The starting design was a nanobody modelled against a PadR-like transcriptional regulator from Vulcanisaeta, possibly a single domain of that protein. Residues are numbered sequentially along each chain, not by an antibody scheme.

Target: MSQKALNRLMIKLTKENLWIYIVKLLMERPMYGYEIAKEIRERFNIDITNVGVYVVLYKMERDGLLETFISNGSKMYRLRPDTIELWLRARDFISSILKQVFNCGVDCGPGKT

Starting design: QVQLVESGGRLVQTGGSLRLSCAASGDTFSINLMGWFRQAPGKEREFVAAIFVSDDYPYYADSVAGRFTISRDNAKNTVALQMNSLKPEDTAIYYCAAFARTSSNGLAVYWGQGTQVTVSS

In silico complex, binder last:
Amino acid sequence: MSQKALNRLMIKLTKENLWIYIVKLLMERPMYGYEIAKEIRERFNIDITNVGVYVVLYKMERDGLLETFISNGSKMYRLRPDTIELWLRARDFISSILKQVFNCGVDCGPGKT
Amino acid sequence: QVQLVESGGRLVQTGGSLRLSCAASGDTFSINLMGWFRQAPGKEREFVAAIFVSDDYPYYADSVAGRFTISRDNAKNTVALQMNSLKPEDTAIYYCAAFARTSSNGLAVYWGQGTQVTVSS
């Protein structure tokens, strides 16, 4: 039995959609790029290089999801206004999938029925 | 758990002003961001304004920038929205929202009941 489909799903929901994790972090506070990279690996256990995180940050800034400013001589990232709404729509979309496919709401944790 | 209660919504004339208030209670120590969203009949909910607890930096949707001002009183766990130069398109139910850290690396979102703002021509 191949594990490829599950692995693909995990990559799609983490590395390939890292923006949902980055926005979540930046809803807590603005961060330097190195802080974002550290938090991604430590809080979410996502195996991605610093270069990989900076590529995503660049794309997010280009796409208008983030902005940057200088703090203590270094570049910090913070959300642009519209990003909060986009993140909430993404959360609602994922929640709908959990309900429709796995027949669970907020209670999809391990050991739940 | 966080409870949010909005107040201040009412009927006003075009060009008028209105101040909304939102009080947070319960486990407020972990709130990182408070803000306002609105929903007009037949439309999707849209972002209006938010303020970060960490540095009181305000964010505004383009449609309200320059007309609305968000502010926060940390001692009372309240957020306010001063709305000036109101237009009929500002008519909506306005919802307060709070985004709070959880102990499990999550971010919980809490919503108020909403307060109706109606701007007449």
């Amino acid at each position: 039995m191949s594990q490829k489909a599950l692995n693909r799903l995990m990559i799609k929901l983490t590395k390939e959609n890292l923006w949902i994790y980055i926005v979540k972090l930046l809803m807590e506070r603005p961060m330097y790029g190195y802080e974002i990279a550290k938090e991604i690996r430590e809080r979410f256990n996502i195996d991605i290089t610093n270069v990989g995180v900076y590529v995503v940050l660049y794309k997010m800034e280009r796409d208008g999801l983030l902005e940057t400013f200088i703090s203590n001589g270094s570049k910090m990232y913070r959300l642009r206004p519209d990003t909060i709404e986009l993140w909430l729509r993404a959360r609602d979309f994922i929640s709908s999938i959990l309900k429709q496919v796995f027949n669970c709401g907020v209670d999809c944790g391990p050991g739940k029925t | 758990q966080v409870q949010l209660v909005e107040s201040g919504g009412r009927l006003v004339q075009t060009g008028g002003s209105l101040r909304l208030s939102c009080a947070a209670s319960g486990d407020t120590f972990s709130i990182n961001l408070m803000g306002w969203f609105r929903q007009a009949p037949g439309k999707e909910r849209e972002f209006v304004a938010a303020i970060f607890v960490s540095d009181d930096y305000p964010y505004y949707a383009d449609s309200v920038a320059g007309r609305f001002t968000i502010s926060r009183d940390n001692a009372k766990n309240t957020v306010a929205l001063q709305m000036n130069s109101l237009k009929p398109e500002d008519t909506a139910i306005y919802y307060c929202a709070a985004f709070a850290r959880t102990s499990s690396n999550g971010l919980a979102v809490y919503w108020g009941q909403g307060t109706q703002v109606t701007v007449s021509s």

The binder lay across a largely helical surface. Its CDR3 loop met target Lys24, Met27, Arg43 and Leu88, and CDR1 touched target Glu28. CDR2 reached target Met27, the strand residues Arg78 and Leu79, and Pro81. From the binder's framework, Phe37 rested against target Leu88, and Phe47 against target Pro81, Ile84 and Glu85.

All structures and changes in binding described here were computed, with no laboratory measurement. Each variant was made by substitution in the running best, initially the starting design, and compared with it.

## Variant 1: Asn105

With asparagine 105 changed to glutamine, the binder was predicted to hold the target less firmly. In CDR3, Asn105 had hydrogen-bonded through its backbone to target Lys24 and leaned against target Arg43. The variant could not be placed reliably, but glutamine's extra methylene may have carried the amide beyond a snug fit.

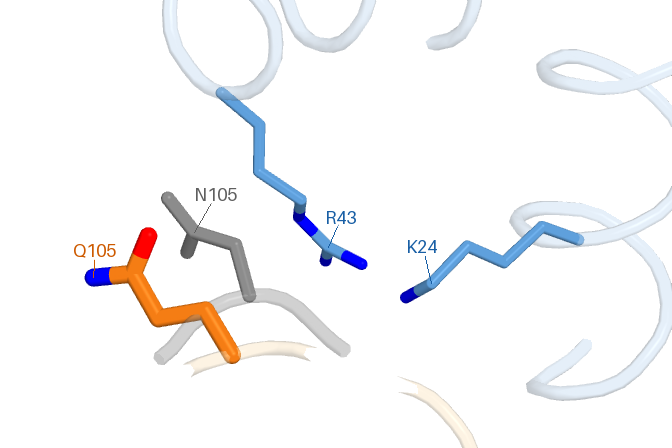
Asparagine 105 to glutamine near target Lys24 and Arg43, with the old side chain gray, the new one orange and target residues blue. Only one of the repeated predictions is pictured each time, with dashes for its possible hydrogen bonds; the discussion ignores those that don't recur across predictions.

## Variant 2: Tyr57

Tyrosine 57 to glutamine was assessed, and the binder underperformed the running best in prediction. This CDR2 tyrosine had both lain against target Arg78 and hydrogen-bonded to it. The new arrangement was uncertain. Glutamine can form hydrogen bonds, but it probably could not replace the broad ring face that suits an arginine.

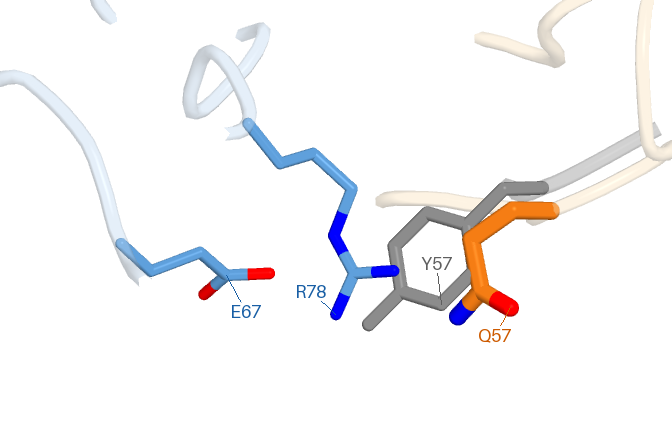
Tyrosine 57 to glutamine, with target Glu67 and Arg78.

## Variant 3: Val109

For valine 109 to leucine, the computed result was a loss relative to the running best. Val109, in CDR3, had only grazed target Leu88 and Arg91. A longer hydrophobic side chain might have filled that gap, but no dependable binding position emerged, and the faint original contacts did not explain the loss.

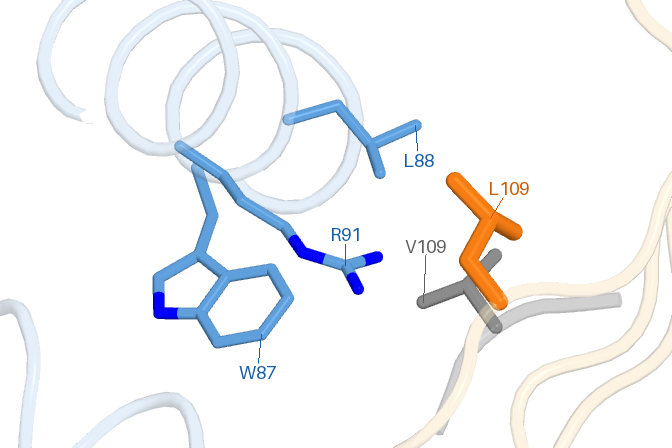
Valine 109 to leucine, beside target Trp87, Leu88 and Arg91.

## Variant 4: Ala50 and Phe99

With alanine 50 to tryptophan and phenylalanine 99 to serine, the binder's predicted hold was far weaker. Ala50 in CDR2 had just reached target Ile84, while Phe99 in CDR3 had covered target Met27 and Leu88. The complex became poorly defined. Crowding by tryptophan, loss of the phenyl ring, or both could have been responsible.

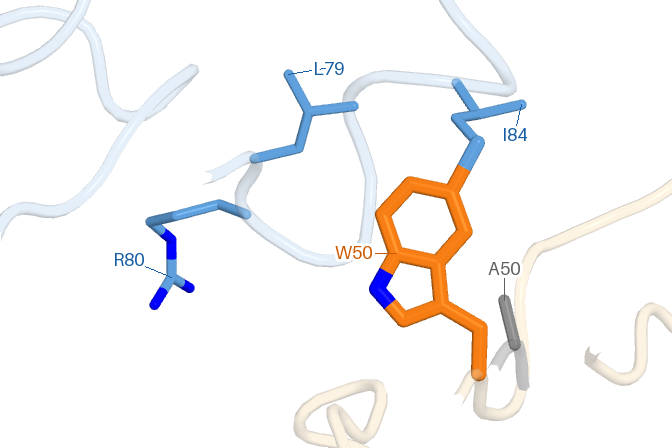
Alanine 50 to tryptophan, near target Leu79, Arg80 and Ile84.

## Variant 5: Asn32

On assessment of asparagine 32 to tyrosine, the modelled binder fell far short of the running best. Asn32 in CDR1 had sat against target Glu28. Although the tyrosine's contacts could not be established, a large ring plausibly fitted beside that carboxylate less well than a compact amide.

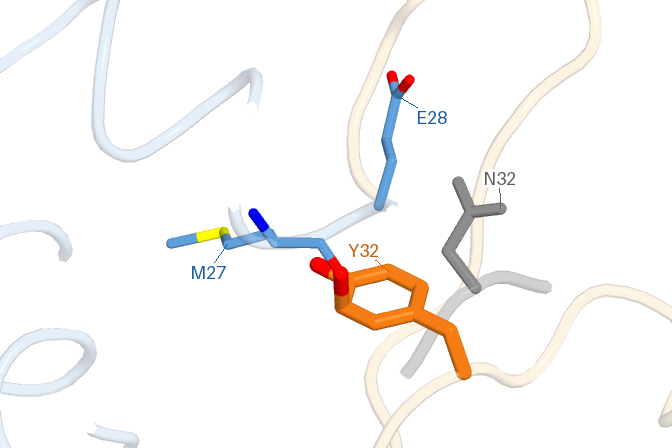
Asparagine 32 to tyrosine, with target Met27 and Glu28.

## Variant 6: Asn105

Asparagine 105 to serine brought a loss in predicted binding and left the binder's position unclear. Serine could in principle keep the backbone hydrogen bond to target Lys24, but offered less side chain to target Arg43. With glutamine also unfavorable, asparagine's particular length and shape appeared to matter.

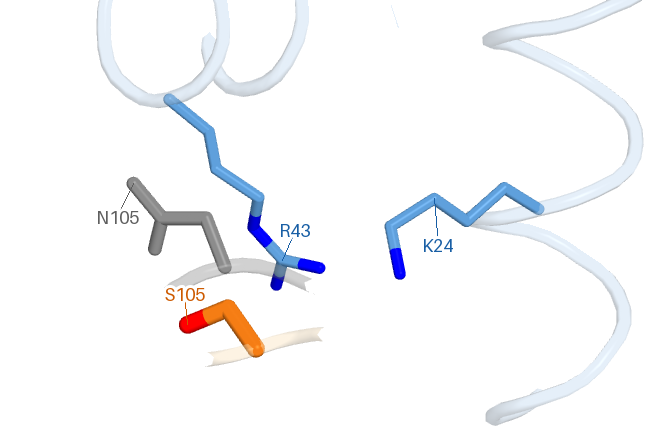
Asparagine 105 to serine, beside target Lys24 and Arg43.

## Variant 7: Asn32

With asparagine 32 to leucine, the binder was expected to grip the target less firmly. Leucine is close to asparagine in size, so bulk alone was an unlikely cause. No trustworthy geometry was obtained, but a purely nonpolar group may have been a poor neighbor for target Glu28.

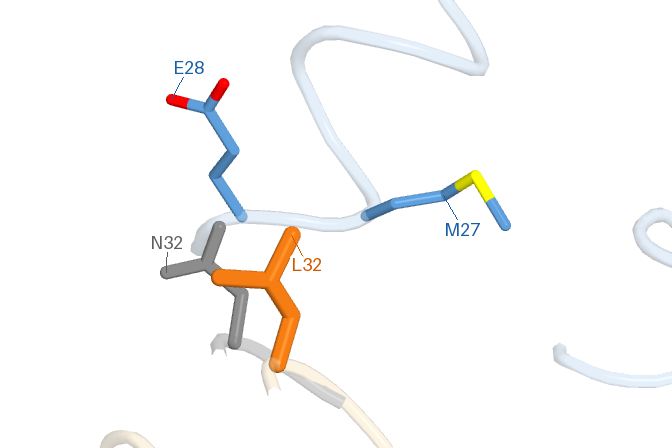
Asparagine 32 to leucine, near target Met27 and Glu28.

## Variant 8: Asn32

Asparagine 32 to isoleucine was assessed and computed to perform below the running best. Its placement against the target was unresolved. Branching the hydrocarbon differently did not restore what the amide had offered beside target Glu28, consistent with a preference for a small polar residue.

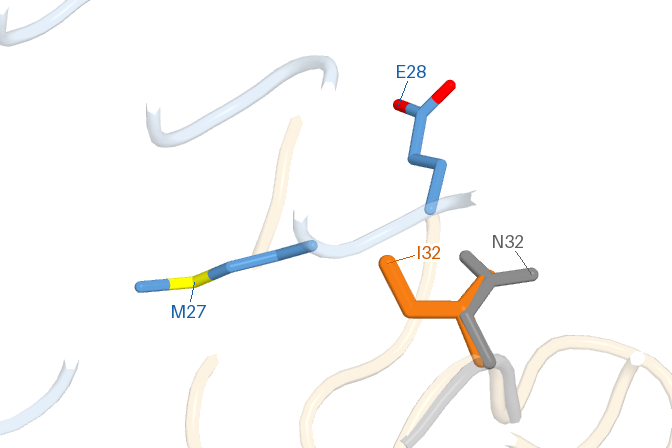
Asparagine 32 to isoleucine, laid onto the earlier design's pose, with target Met27 and Glu28.

## Variant 9: Leu33 and Tyr59

For leucine 33 to glutamine with tyrosine 59 to aspartate, the prediction was a large loss. Leu33 in CDR1 had brushed target Met27 and Ile84. Tyr59 in CDR2 had hydrogen-bonded to the backbone of target Leu79 and rested on that residue and Pro81. The variant found no clear seat. Both substitutions put polar groups near nonpolar surface, and their effects could not be separated.

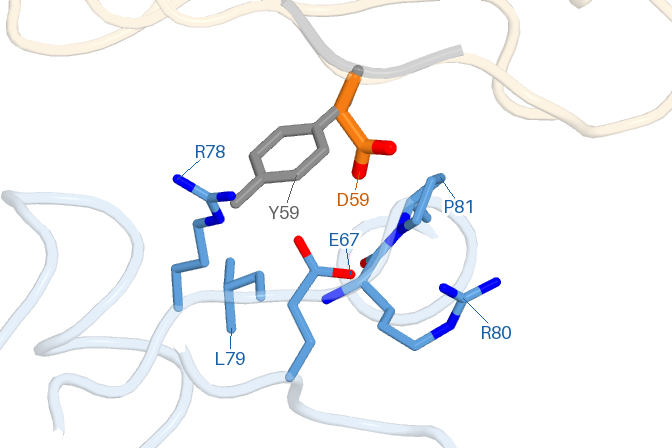
Tyrosine 59 to aspartate, laid onto the earlier design's pose, with target Arg78, Leu79, Arg80 and Pro81.

## Variant 10: Phe52

With phenylalanine 52 to tryptophan, the modelled hold on the target weakened. Phe52 in CDR2 had pressed against target Met27. The indole could not be located with confidence, and it may simply have been too large for that space.

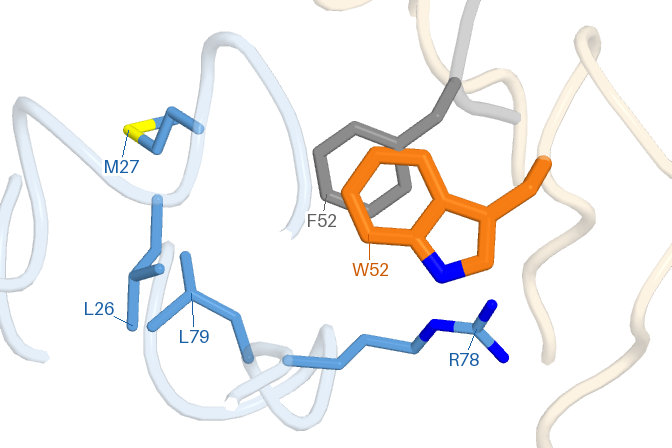
Phenylalanine 52 to tryptophan, among target Leu26, Met27, Arg78 and Leu79.

## Variant 11: Asp55

Aspartate 55 to glycine was predicted to underperform the running best by a wide margin. Asp55 in CDR2 had made only glancing contact with target Pro30, too little to explain the result, and the variant's contacts were indeterminate. Glycine may have loosened the loop, or the lost negative charge may have mattered.

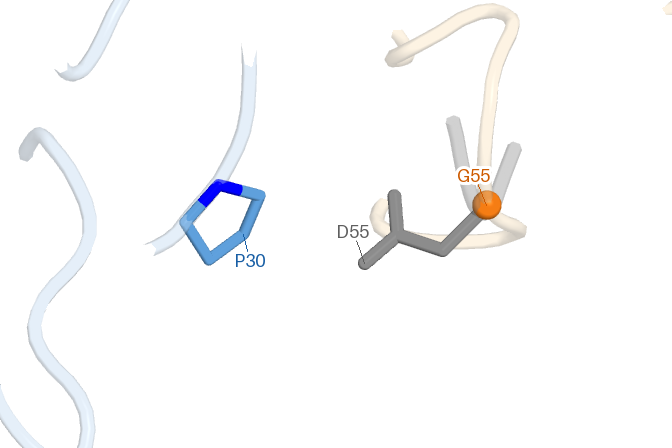
Aspartate 55 to glycine, near target Pro30.

## Variant 12: Tyr57

Computed binding for tyrosine 57 to arginine showed a large loss, with no well-defined complex. The substitution removed the ring that had lain against target Arg78 and introduced a like charge. Repulsion could explain why arginine fared worse here than neutral glutamine.

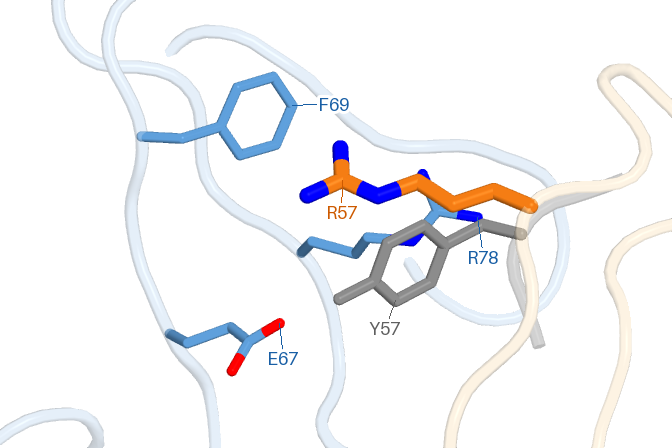
Tyrosine 57 to arginine, with target Glu67, Phe69 and Arg78.

## Variant 13: Tyr57 and Val109

With tyrosine 57 to methionine and valine 109 to leucine, the binder was predicted to hold less firmly. Its orientation was uncertain. Methionine lacked the ring and hydroxyl that tyrosine had presented to target Arg78, but Leu109 had already been unfavorable alone, so methionine's share was unknown.

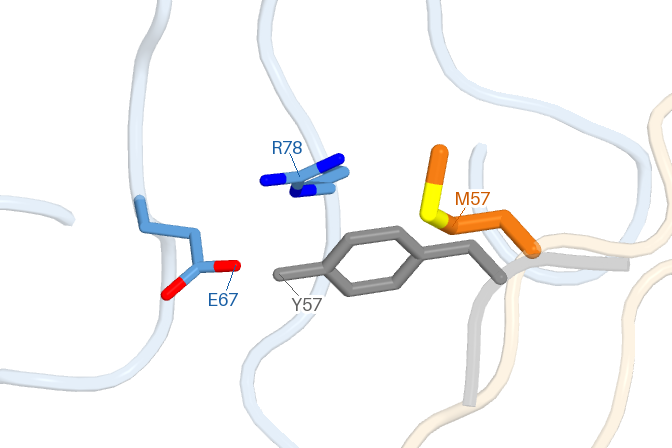
Tyrosine 57 to methionine, beside target Glu67 and Arg78.

## Variant 14: Asn32 and Phe52

Asparagine 32 to tyrosine and phenylalanine 52 to isoleucine were assessed together, and predicted binding fell below the running best. The original residues had touched target Glu28 and Met27, respectively. The loss was milder than with Tyr32 alone, but without a reliable structure no compensating contact could be identified.

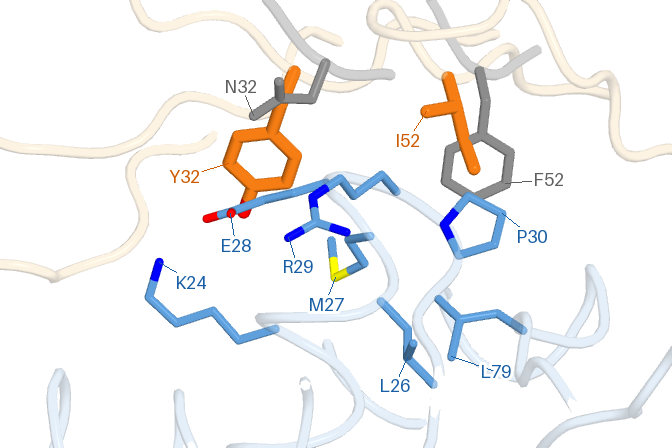
Asparagine 32 to tyrosine and phenylalanine 52 to isoleucine, around target Leu26, Met27, Glu28 and Leu79.

## Variant 15: Leu107

For leucine 107 to methionine, the computed result was a gain over the running best. Leu107 in CDR3 had nestled against target Lys24 and Met27. Methionine kept those contacts and also reached target Trp87. Its longer, flexible chain probably extended the hydrophobic fit, and sulfur interacts well with aromatic rings. This variant became the running best.

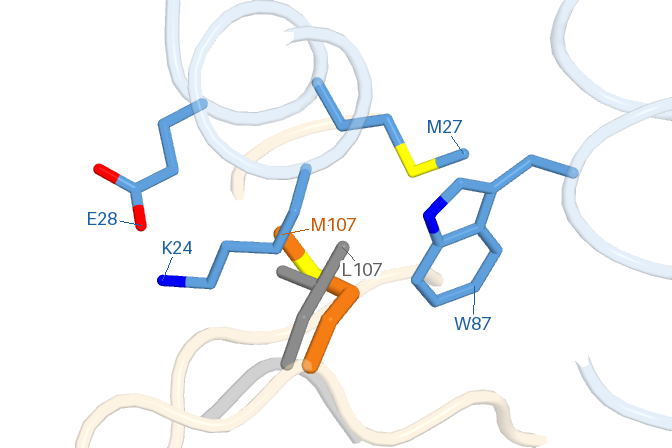
Leucine 107 to methionine, with target Lys24, Met27, Glu28 and Trp87.

## Variant 16: Leu33

With leucine 33 to valine, the binder was predicted to hold the target more firmly. In the running best, Leu33 had rested on target Ile84, whereas valine met target Met27. Elsewhere, binder Phe52 gained contact with target Leu79, binder Ser54 reached target Arg29, and binder Asn105 hydrogen-bonded to the backbone of target Arg43. The smaller side chain may have let the loops settle closer. Val33 was carried forward with Met107.

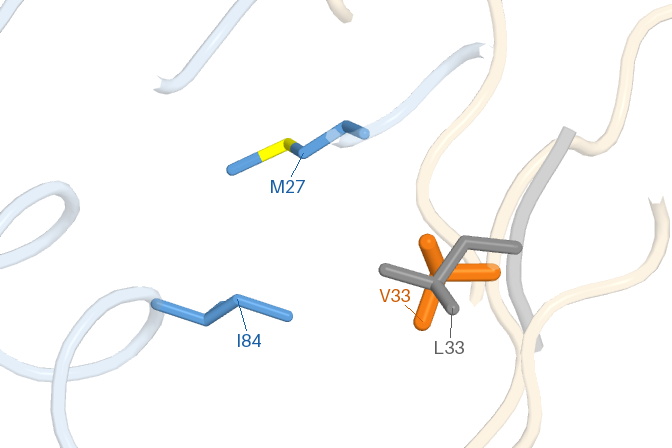
Leucine 33 to valine, near target Met27 and Ile84.

## Variant 17: Asn32 and Tyr57

Assessed together, asparagine 32 to histidine and tyrosine 57 to isoleucine performed far below the running best in prediction. Asn32 had still adjoined target Glu28, and Tyr57 target Arg78, but the replacements yielded no credible arrangement. Either could have been responsible, since both positions had already proved sensitive.

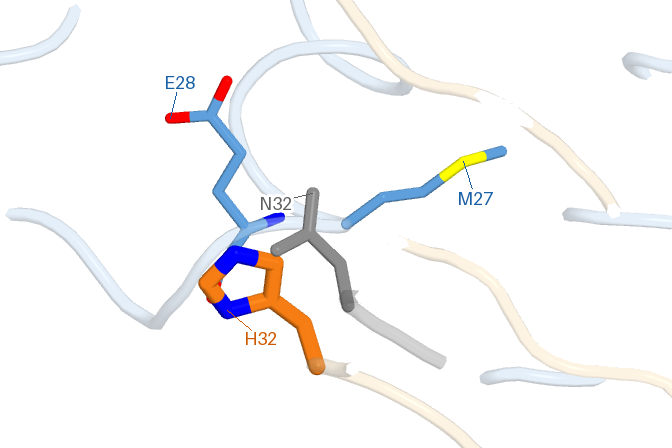
Asparagine 32 to histidine, beside target Met27 and Glu28.

## Variant 18: Phe52 and Phe99

For phenylalanine 52 to isoleucine with phenylalanine 99 to glycine, modelled binding showed a large loss. Both rings had contacted target Met27 and Ile84, with Phe52 also reaching target Leu79 and Phe99 target Leu88. The new interface was unresolved. Removing so much hydrophobic surface was a likely cause, though neither substitution was isolated.

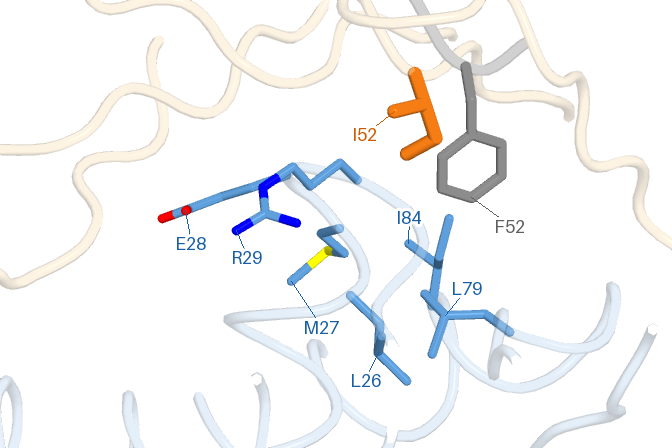
Phenylalanine 52 to isoleucine, among target Leu26, Met27, Leu79 and Ile84.

## Variant 19: Phe52 and Val53

With phenylalanine 52 to glutamine and valine 53 to alanine, the predicted hold grew firmer. Gln52 exchanged the ring's contacts with target Met27, Leu79 and Ile84 for hydrogen bonds to the backbone of target Leu26 and Met27. An amide may suit exposed backbone groups better than the hydrophobic residues tried here. Neighboring CDR2 position 53 made no steady target contact before or after, but could have influenced loop shape, so the credit was not separable.

Binder Tyr59 gained contact with target Arg78 while losing its contact with target Arg80 and its hydrogen bond to the Leu79 backbone. Binder Asn105 lost its bond to the backbone of target Arg43. Both substitutions were kept.

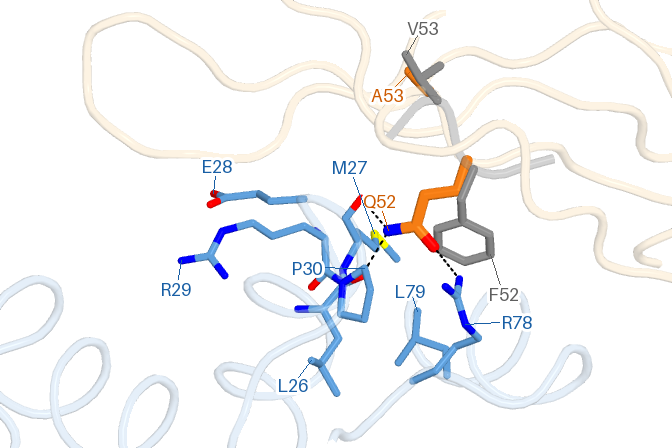
Phenylalanine 52 to glutamine and valine 53 to alanine, with target Leu26, Met27, Arg78 and Leu79.

## The resulting design

The best design overall carried Val33, Gln52, Ala53 and Met107. It was predicted to bind far better than the starting design, although confidence in its interface was only moderate.

Final design: QVQLVESGGRLVQTGGSLRLSCAASGDTFSINVMGWFRQAPGKEREFVAAIQASDDYPYYADSVAGRFTISRDNAKNTVALQMNSLKPEDTAIYYCAAFARTSSNGMAVYWGQGTQVTVSS

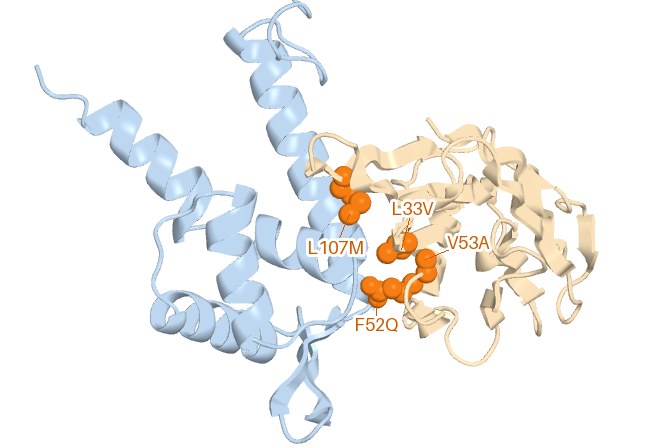
The whole final complex, with the target pale blue, the binder pale orange and side chains that differ from the start as orange spheres.

The predictions favored hydrophobic cover for target Met27, Ile84, Trp87 and Leu88. Binder Phe99 spanned this patch, supported by flexible Met107 and compact Val33, while binder Phe37, Val109 and Trp111 gathered around target Leu88. Binder Phe47 and Tyr59 covered target Pro81.

Around that core, they favored well-fitted polar groups: binder Asn32 beside target Glu28, Asn105 hydrogen-bonding to target Lys24 and Arg43, and Gln52, accompanied by Ala53, engaging the target backbone. Target Arg78 was best served by rings and negative charge, with binder Tyr57 and Tyr59 against it and Asp55 forming a salt bridge. Tyr57 also hydrogen-bonded to target Glu67. Binder Arg101 paired with target Glu28 but lay near the like charges of target Lys24 and Arg43, an untested compromise.

The predictions disfavored bulky or nonpolar residues at binder position 32, a longer or shorter side chain at 105, tryptophan at 52, leucine at 109 and glycine at 55. They also argued against giving up the ring at 57, especially for a positive charge, and, on the evidence of paired substitutions only, against removing the rings at 59 and 99.